# Mutating an antibody Fv against an HD domain-containing protein

The target is an HD domain-containing protein from Clupeocephala, or possibly one domain of it.

Target sequence: MKRLQVEHAPHCSHEAKLVKLADKLYNLRDLNRCTPVGWTAERVQDYFIWASEVVKGLRGTNPALEEKLDQLFQQRNVHI

Starting Fv, numbered sequentially along each chain: VH: EVQLQQSGAELVKPGASVKLSCTASGFTFTNHIMHWVKQRPEQGLEWIGRIFPDIGLTKYDPKFQGKATITADTSSNTAYLQLSSLTSEDTAVYYCARGAFLSYWGQGTTLTVSS VL: DIVLTQSQKFMSTSVGDRVSVTCKASQNVRTTLAWYQQKPGQSPKALIYSASTRHSGVPDRFTGSGSGTDFTLTISNVQSEDLAEYFCQQGYSTPFTFGGGTKLEIK

Structure prediction before any mutation:
């Protein structure tokens, strides 16, 4: 559930935060590679904006993963 | 068909509060951001804030912090704008809009704050 | 806050003409700029998103261009029903902001 991911992100263990960062990176790369059937460009953008909010709660966990995520956000014109 | 149906016009006194509604149909309510926008003739369009309806996460223009509260009820597919401590400056038309690109707009709700 | 300036508050045109409405952002908004049409007593109608992508159902005589800070909405072959106010809007950085509007009139 998207809300639980945003709310939970800052309160979980460092190892859980690493897993959450990696999950977002893979999910966003998948969206860039292939738009899900029935999704509009606007829904993809809504998802990227949501993902950027989850990642804000995970800042400070892994600079390399965060940098890769930031590149994806910038490619989608999501202000980080 | 995507539709955003807003509540009817309101006439309220200064100092009161009001809660405006925006009911969505024709799409999955939880898949899109919902926005509120204020319009006055001489001040134009002002973005108030947004909500992710499924998680209740909000963001506001700082000018509206403390004035506006945006909520959503996913069981009724309805977004709300509550305005508190009303003054004449709150007299405006209020729109809800859907999505990252603000692609779909409600018909607007006229709020009049008068003694 | 990113200020959007529409320097032309009023523009006059005739049916069949070509008109350009400009919008300048105080900061780089990449391509995250939209255009809206509003007729009296109506809600805004989305015309363009992402600077140049036309919304479904919008006539191809409406075109958007620009990136960064300088943006243009061009209306070719103006029709009588195009008489409206036109607003730009940036969705790059919160708070999202709108231009002051440009009213298109017939001479």
């Amino acid at each position: 559930m998207k809300r639980l991911q945003v709310e939970h992100a800052p309160h979980c263990s460092h190892e859980a935060k690493l897993v959450k960062l990696a999950d977002k990176l893979y999910n966003l790369r998948d969206l860039n590679r292939c738009t899900p059937v029935g999704w509009t460009a606007e829904r993809v953008q809504d998802y990227f904006i949501w993902a950027s909010e989850v990642v804000k709660g995970l800042r400070g966990t892994n600079p390399a993963l965060e940098e890769k995520l930031d590149q994806l956000f910038q490619q989608r014109n999501v202000h980080i | 068909e995507v539709q955003l149906q807003q509540s009817g016009a309101e006439l309220v006194k200064p100092g009161a509060s009001v809660k405006l509604s925006c009911t969505a149909s024709g799409f999955t309510f939880t898949n899109h951001i919902m926005h509120w926008v204020k319009q006055r003739p001489e001040q134009g369009l002002e973005w108030i804030g947004r909500i992710f309806p499924d998680i209740g996460l909000t963001k506001y223009d700082p000018k509206f912090q403390g004035k506006a509260t945006i909520t959503a009820d996913t069981s009724s597919n309805t977004a709300y704008l509550q305005l508190s401590s009303l003054t004449s400056e709150d007299t405006a038309v209020y729109y809800c809009a859907r999505g990252a690109f603000l692609s779909y707009w409600g018909q607007g709700t006229t709020l009049t704050v008068s003694s | 806050d990113i200020v959007l300036t529409q320097s032309q508050k009023f523009m006059s045109t005739s049916v069949g003409d070509r008109v350009s409405v400009t919008c300048k952002a105080s900061q780089n908004v990449r391509t995250t700029l939209a255009w809206y049409q509003q007729k009296p007593g109506q809600s805004p109608k989305a015309l363009i998103y992402s600077a140049s992508t036309r919304h479904s159902g919008v006539p191809d005589r409406f075109t958007g261009s620009g990136s960064g800070t300088d943006f243009t909405l061009t209306i070719s072959n103006v029709q009588s029903e195009d008489l409206a106010e036109y607003f730009c809007q940036q969705g790059y950085s919160t708070p999202f902001t709108f231009g002051g509007g440009t009213k298109l009139e017939i001479k």

All structures and outcomes here are model-based predictions, and none has been tested experimentally.

## Design 1

With heavy-chain H32→Y + A100→G, the binder likely ranks below the starting Fv, our first reference. In CDR-H1, H32 hydrogen-bonds to target D46. Tyrosine bonds to target T40 instead and lies against E42 and R43. In CDR-H3, glycine keeps its backbone bond to target D46 but gives up alanine's packing against Q45 and D46. The backbone bonds from heavy-chain positions 100 and 101 to target E42 also go. Weaker anchoring on these acidic residues may be the cost, though either mutation could be responsible.

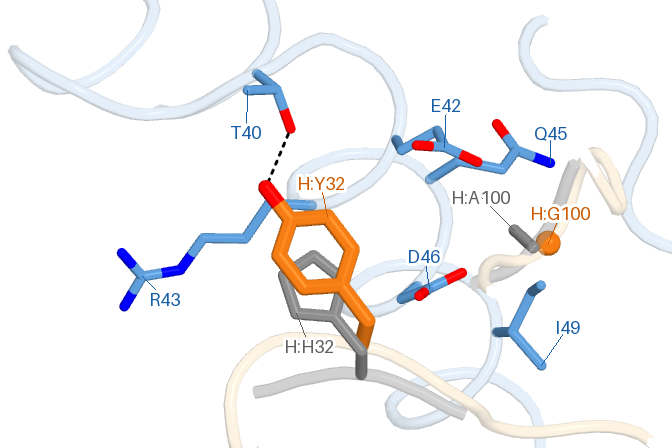
Heavy-chain H32→Y + A100→G near target T40, E42, R43, Q45 and D46, with old side chains gray, new ones orange and target residues blue. Only one of the repeated predictions is pictured each time, with dashes for its possible hydrogen bonds; the description keeps to bonds found in a majority of the models.

## Design 2

If heavy-chain D54→G + G99→L is applied, binding is predicted to drop sharply. The complex has no reliable placement, so we can only reason from the old contacts. Glycine removes the salt bridge between D54, in CDR-H2, and target K2. G99 just grazes target E42 and D46, and a leucine there might crowd the interface or distort CDR-H3.

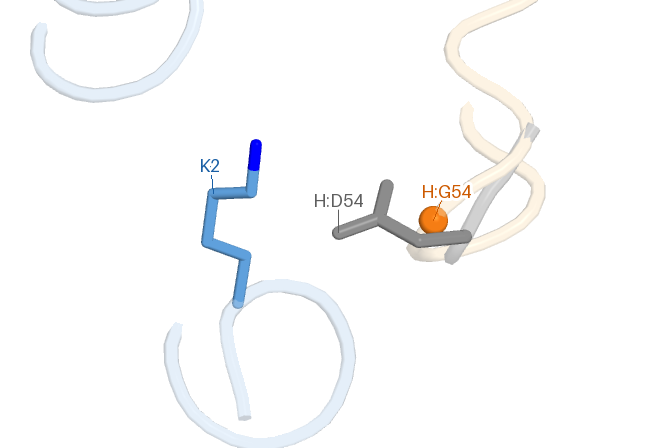
Heavy-chain D54→G beside target K2, with the variant laid onto the reference pose.

## Design 3

The next variant carries heavy-chain F101→L + light-chain T31→V, and its predicted affinity falls far below the reference. No convincing binding mode emerges. Heavy-chain F101 normally rests against A41, E42 and Q45 on a target helix, a surface that leucine may cover less well than a flat ring. In CDR-L1, valine is about the size of threonine but lacks the hydroxyl to hydrogen-bond with target N77.

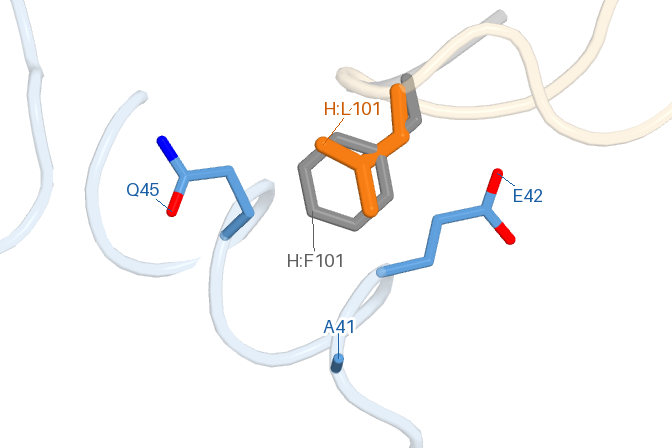
Heavy-chain F101→L beside target A41, E42 and Q45.

## Design 4

The heavy-chain I33→F + I55→T pair enhances predicted affinity for the target. I33 already touches target D46 and I49. Phenylalanine keeps both, reaches W50 and adds a backbone hydrogen bond to D46. Threonine leaves isoleucine's partners, target K2, R3 and V6, and also settles against W50.

Meanwhile, heavy-chain F52 loses target I49 and heavy-chain D54 loses its salt bridge to K2. My reading is that enclosing the large W50 indole is worth more than holding the target's N-terminus, although I cannot divide the credit between the mutations. Both carry forward into the new reference.

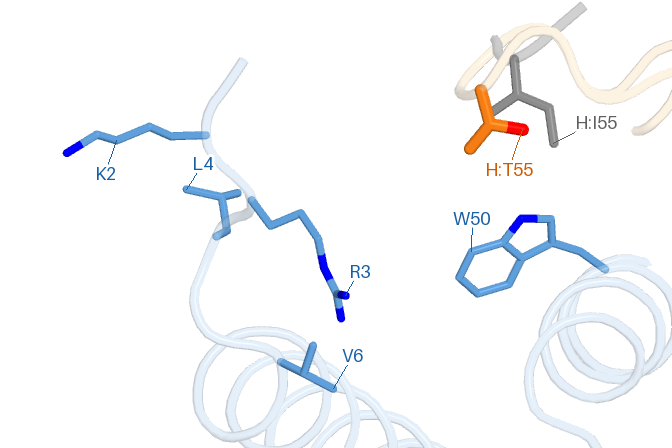
Heavy-chain I55→T with target K2, R3, V6 and W50.

## Design 5

For binding to the target, heavy-chain H32→D + G99→H is predicted to be strongly detrimental. The geometry of the complex becomes uncertain. Aspartate replaces a hydrogen-bond partner of target D46 with a like charge, which should repel it. Histidine at heavy-chain 99 again puts bulk where there was no side chain. The reference stays as it is.

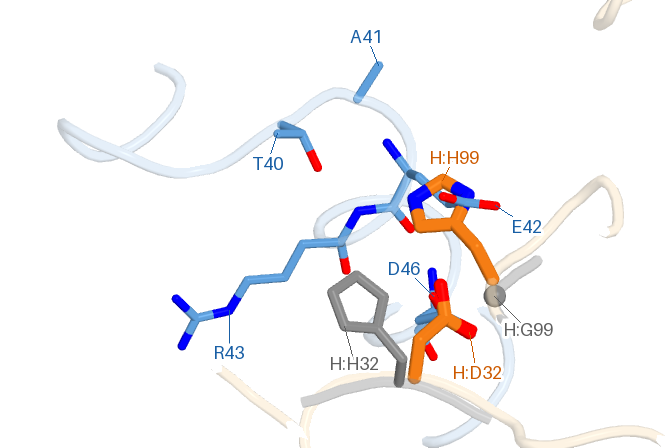
Heavy-chain H32→D + G99→H near target E42, R43 and D46, with the variant laid onto the reference pose.

## Design 6

Within the heavy chain, the F52→S + F101→W change greatly decreases predicted affinity. Serine makes no lasting target contact, so W50 loses an aromatic neighbour. Tryptophan still covers target A41, E42 and Q45, but the backbone bond to E42 disappears. Heavy-chain H32 also lets go of target D46, and heavy-chain L57 shifts from E53 to V6. The salt bridge from heavy-chain D54 to target K2 returns, apparently without making up for these losses.

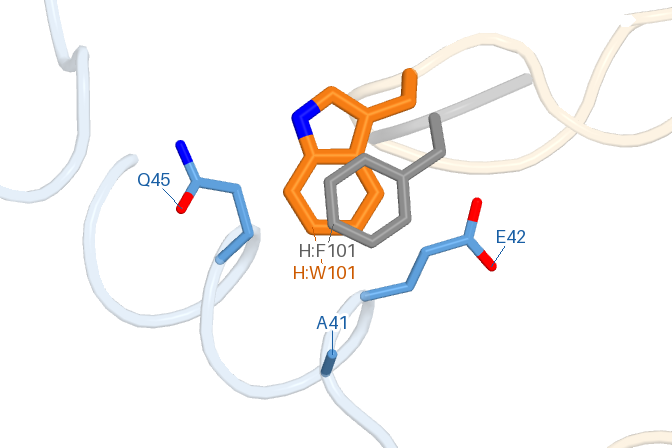
Heavy-chain F101→W beside target A41, E42 and Q45.

## Design 7

With heavy-chain N31→M + F101→L, the binder likely ranks far below the reference. Its position on the target is poorly defined. Methionine cannot reproduce the side-chain hydrogen bonding of N31, which bonds to target R43, and leucine again removes the ring lying against A41, E42 and Q45. F101→L is shared with design 3, which makes it a suspect, but it never appears alone.

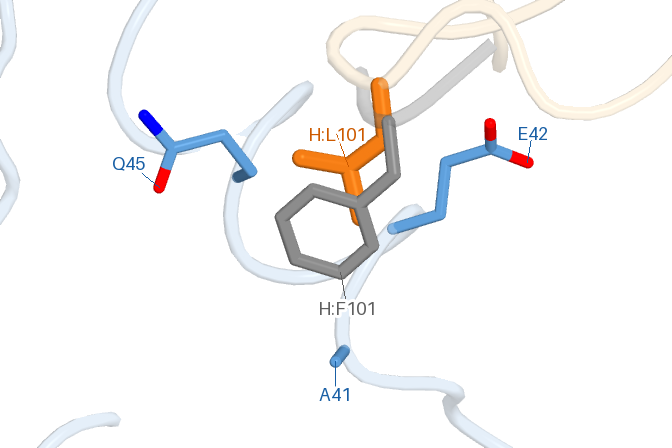
Heavy-chain F101→L against target A41, E42 and Q45.

## Design 8

If heavy-chain R50→M + A100→N is applied, binding is expected to go down steeply. There is no dependable complex to inspect. Neutral methionine cannot keep the salt bridge that R50, in CDR-H2, makes with target E53. Heavy-chain A100 sits against target Q45 and D46, close enough for its backbone to bond to D46, so asparagine may be too large to fit.

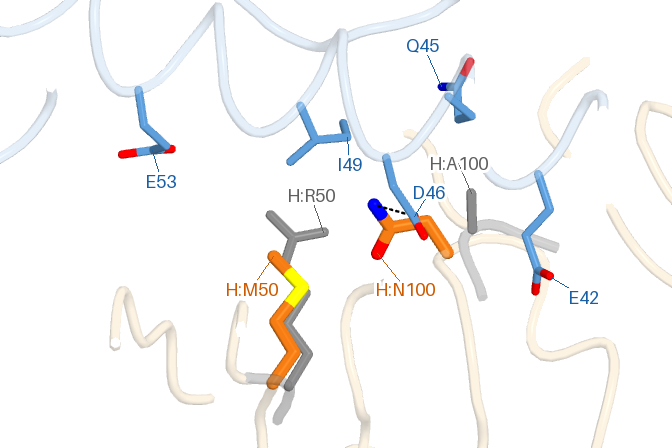
Heavy-chain A100→N + R50→M near target Q45, D46 and E53.

## Design 9

For the heavy-chain F33→R + S103→H variant, modelled affinity is much lower than for the reference. Again the Fv finds no clear placement. Arginine might seem a good partner for target D46, but this position also faces I49 and W50, where a charge is probably costly to bury. In CDR-H3, S103 hydrogen-bonds to target E42, and the larger histidine may be unable to keep that geometry.

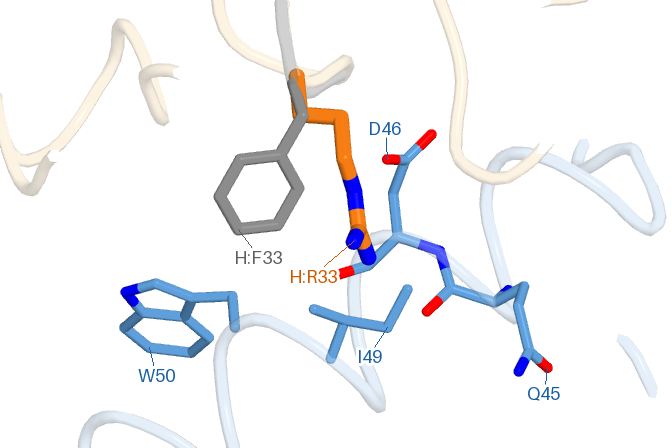
Heavy-chain F33→R near target D46, I49 and W50, with the variant laid onto the reference pose.

## Design 10

The heavy-chain F33→H + light-chain R30→L pair reduces predicted affinity for the target. Histidine keeps the backbone bond to target D46 and adds a side-chain bond, but the smaller, more polar ring no longer reaches W50. In CDR-L1, leucine loses arginine's hydrogen bond to the backbone of target Q74 and only brushes N77.

Light-chain T32 gains a bond to target N77, while light-chain Y92 loses that residue and heavy-chain N31 loses its bond to R43. The new polar contacts do not seem to repay what is given up.

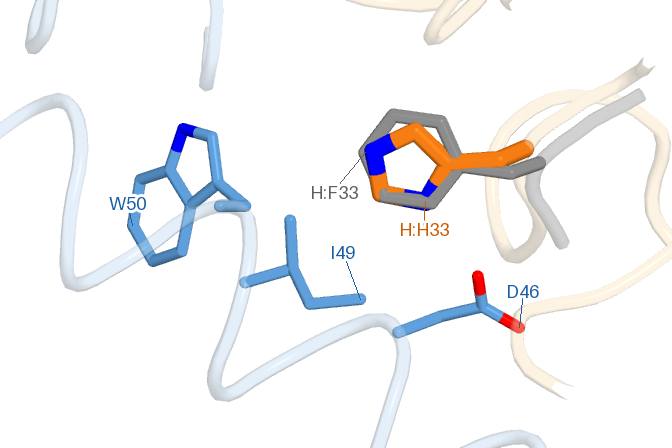
Heavy-chain F33→H beside target D46, I49 and W50.

## Design 11

For binding to the target, heavy-chain N31→W + light-chain S93→I is predicted to be beneficial. N31 engages only target R43. Tryptophan keeps that contact, hydrogen-bonds to R43 through its backbone and extends over G38 and W39 in the adjoining loop. Glycine leaves its backbone exposed, which should suit a broad, flat ring.

In CDR-L3, S93 hardly reaches target H79, whereas isoleucine sits against it. Heavy-chain H32 also gains contact with target E42. Both mutations plausibly help by burying more surface at the edges of the site, and together they join those of design 4 in the new reference.

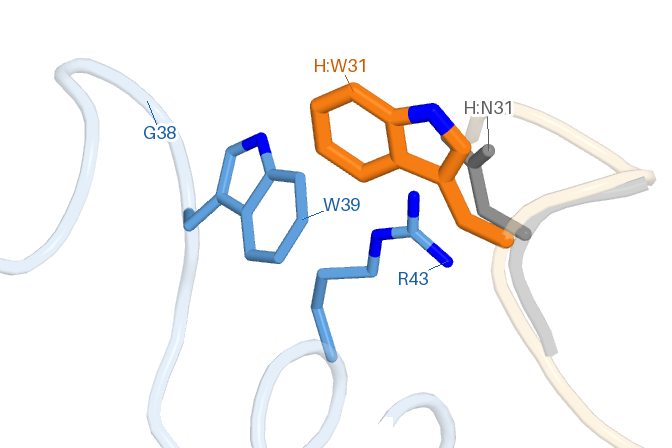
Heavy-chain N31→W with target G38, W39 and R43.

## Design 12

Within the heavy chain, the F52→L + L102→N change markedly decreases computed affinity. The Fv docks differently, with L52 just skimming target Q75 where F52 had rested on W50. L102 only grazes target E42 in the reference, and asparagine makes no steady contact at all. As in design 6, losing the ring at heavy-chain 52 may matter, but these contacts alone do not explain the rearrangement.

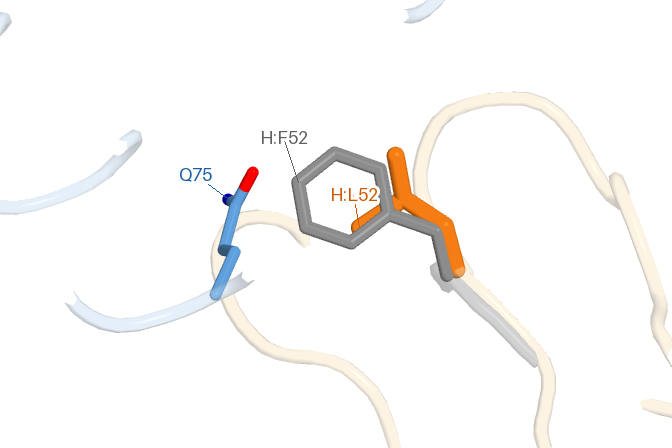
Heavy-chain F52→L near target Q75, with the old binder laid onto the new pose.

## Design 13

With heavy-chain F33→V + D54→N, the binder likely ranks below the reference. Valine keeps the backbone bond to target D46 but loses the packing against D46, I49 and W50. Heavy-chain F52 picks up target I49, while heavy-chain W31 slips off G38. Position 54 changes little, going from no stable contact to a glancing one with target W50. The space left by the smaller side chain at heavy-chain 33 therefore seems the likelier cause.

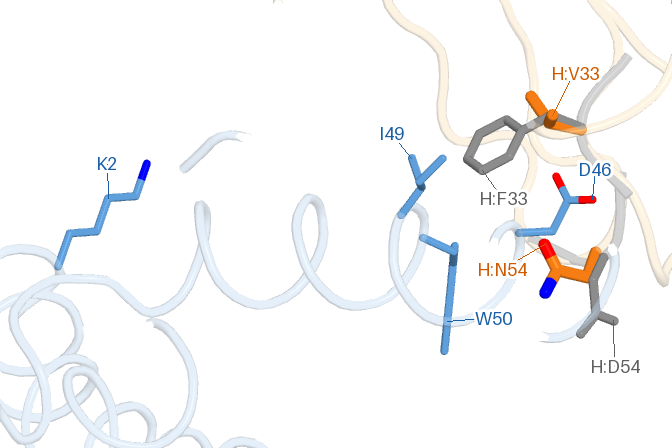
Heavy-chain F33→V + D54→N near target D46, I49 and W50.

## Design 14

If heavy-chain G56→P + A100→P is applied, predicted binding goes down a long way. The Fv adopts another pose, with P100 against target Q74 instead of Q45 and D46. Proline restricts the backbone and has no amide hydrogen, so it may be incompatible with the way A100 bonds to D46. Heavy-chain 56 has no steady target contact before or after, but proline could reshape CDR-H2 as well.

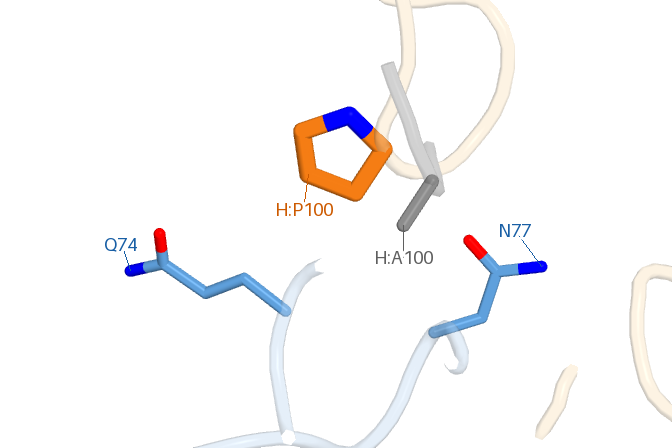
Heavy-chain A100→P near target Q74 and N77, with the old binder laid onto the new pose.

## Design 15

The heavy-chain H32→N + F33→M variant has lower predicted affinity than the reference. Asparagine preserves the hydrogen bond to target D46 but loses histidine's contacts with E42 and R43. Methionine holds target D46 and I49 but misses W50. Heavy-chain T55 also leaves target W50 for K2, and heavy-chain D54 regains its salt bridge there. This partly reverses the contact changes of design 4, again suggesting that W50 is the more valuable partner.

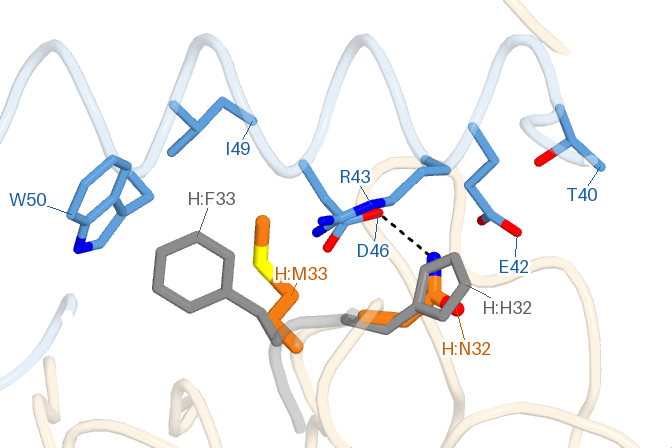
Heavy-chain H32→N + F33→M near target E42, R43, D46, I49 and W50.

## What the predictions favor

The best Fv is design 11, which carries heavy-chain N31→W + I33→F + I55→T and light-chain S93→I. It is predicted to bind far better than the start, with a confidently modelled interface.

Final sequence: VH: EVQLQQSGAELVKPGASVKLSCTASGFTFTWHFMHWVKQRPEQGLEWIGRIFPDTGLTKYDPKFQGKATITADTSSNTAYLQLSSLTSEDTAVYYCARGAFLSYWGQGTTLTVSS VL: DIVLTQSQKFMSTSVGDRVSVTCKASQNVRTTLAWYQQKPGQSPKALIYSASTRHSGVPDRFTGSGSGTDFTLTISNVQSEDLAEYFCQQGYITPFTFGGGTKLEIK

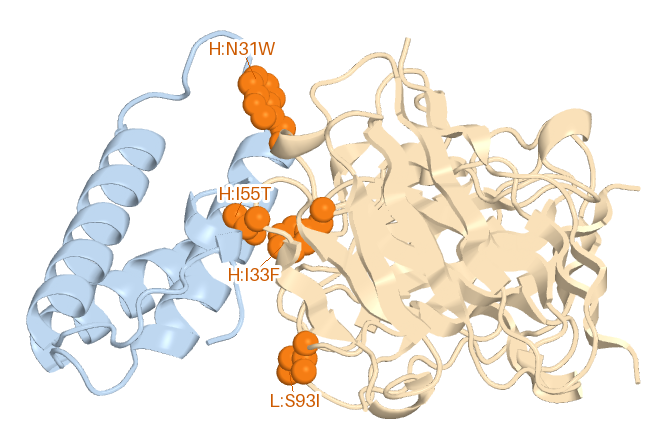
The whole final complex, with the target pale blue, the binder pale orange and side chains that differ from the start as orange spheres.

The predictions favor aromatic cover along the target's helix and the loop before it. Heavy-chain F33 spans target D46, I49 and W50, with F52 and T55 also against W50. Heavy-chain F101 covers target A41, E42 and Q45, and W31 covers G38, W39 and R43. Phenylalanine looks best at heavy-chain 33, since histidine, valine and methionine all miss W50 and the arginine variant has no reliable pose.

The target's acidic residues are best met by hydrogen-bond donors and positive charges. Heavy-chain H32 and the backbones of F33 and A100 hold target D46, R98 and S103 hold E42, and R50 and K59 pair with E53. Near the target's C-terminus, the favored light chain offers polar R30 and T31 to N77, with R30 also bonding to Q74, and places the bulky Y92 and I93 against H79.

Because every mutation comes with a partner, these preferences are inferences. They argue against bulk at heavy-chain 99, replacing alanine at 100, exchanging the phenylalanines at 33, 52 or 101, putting a negative charge beside target D46, and giving up contact with W50 to reach K2.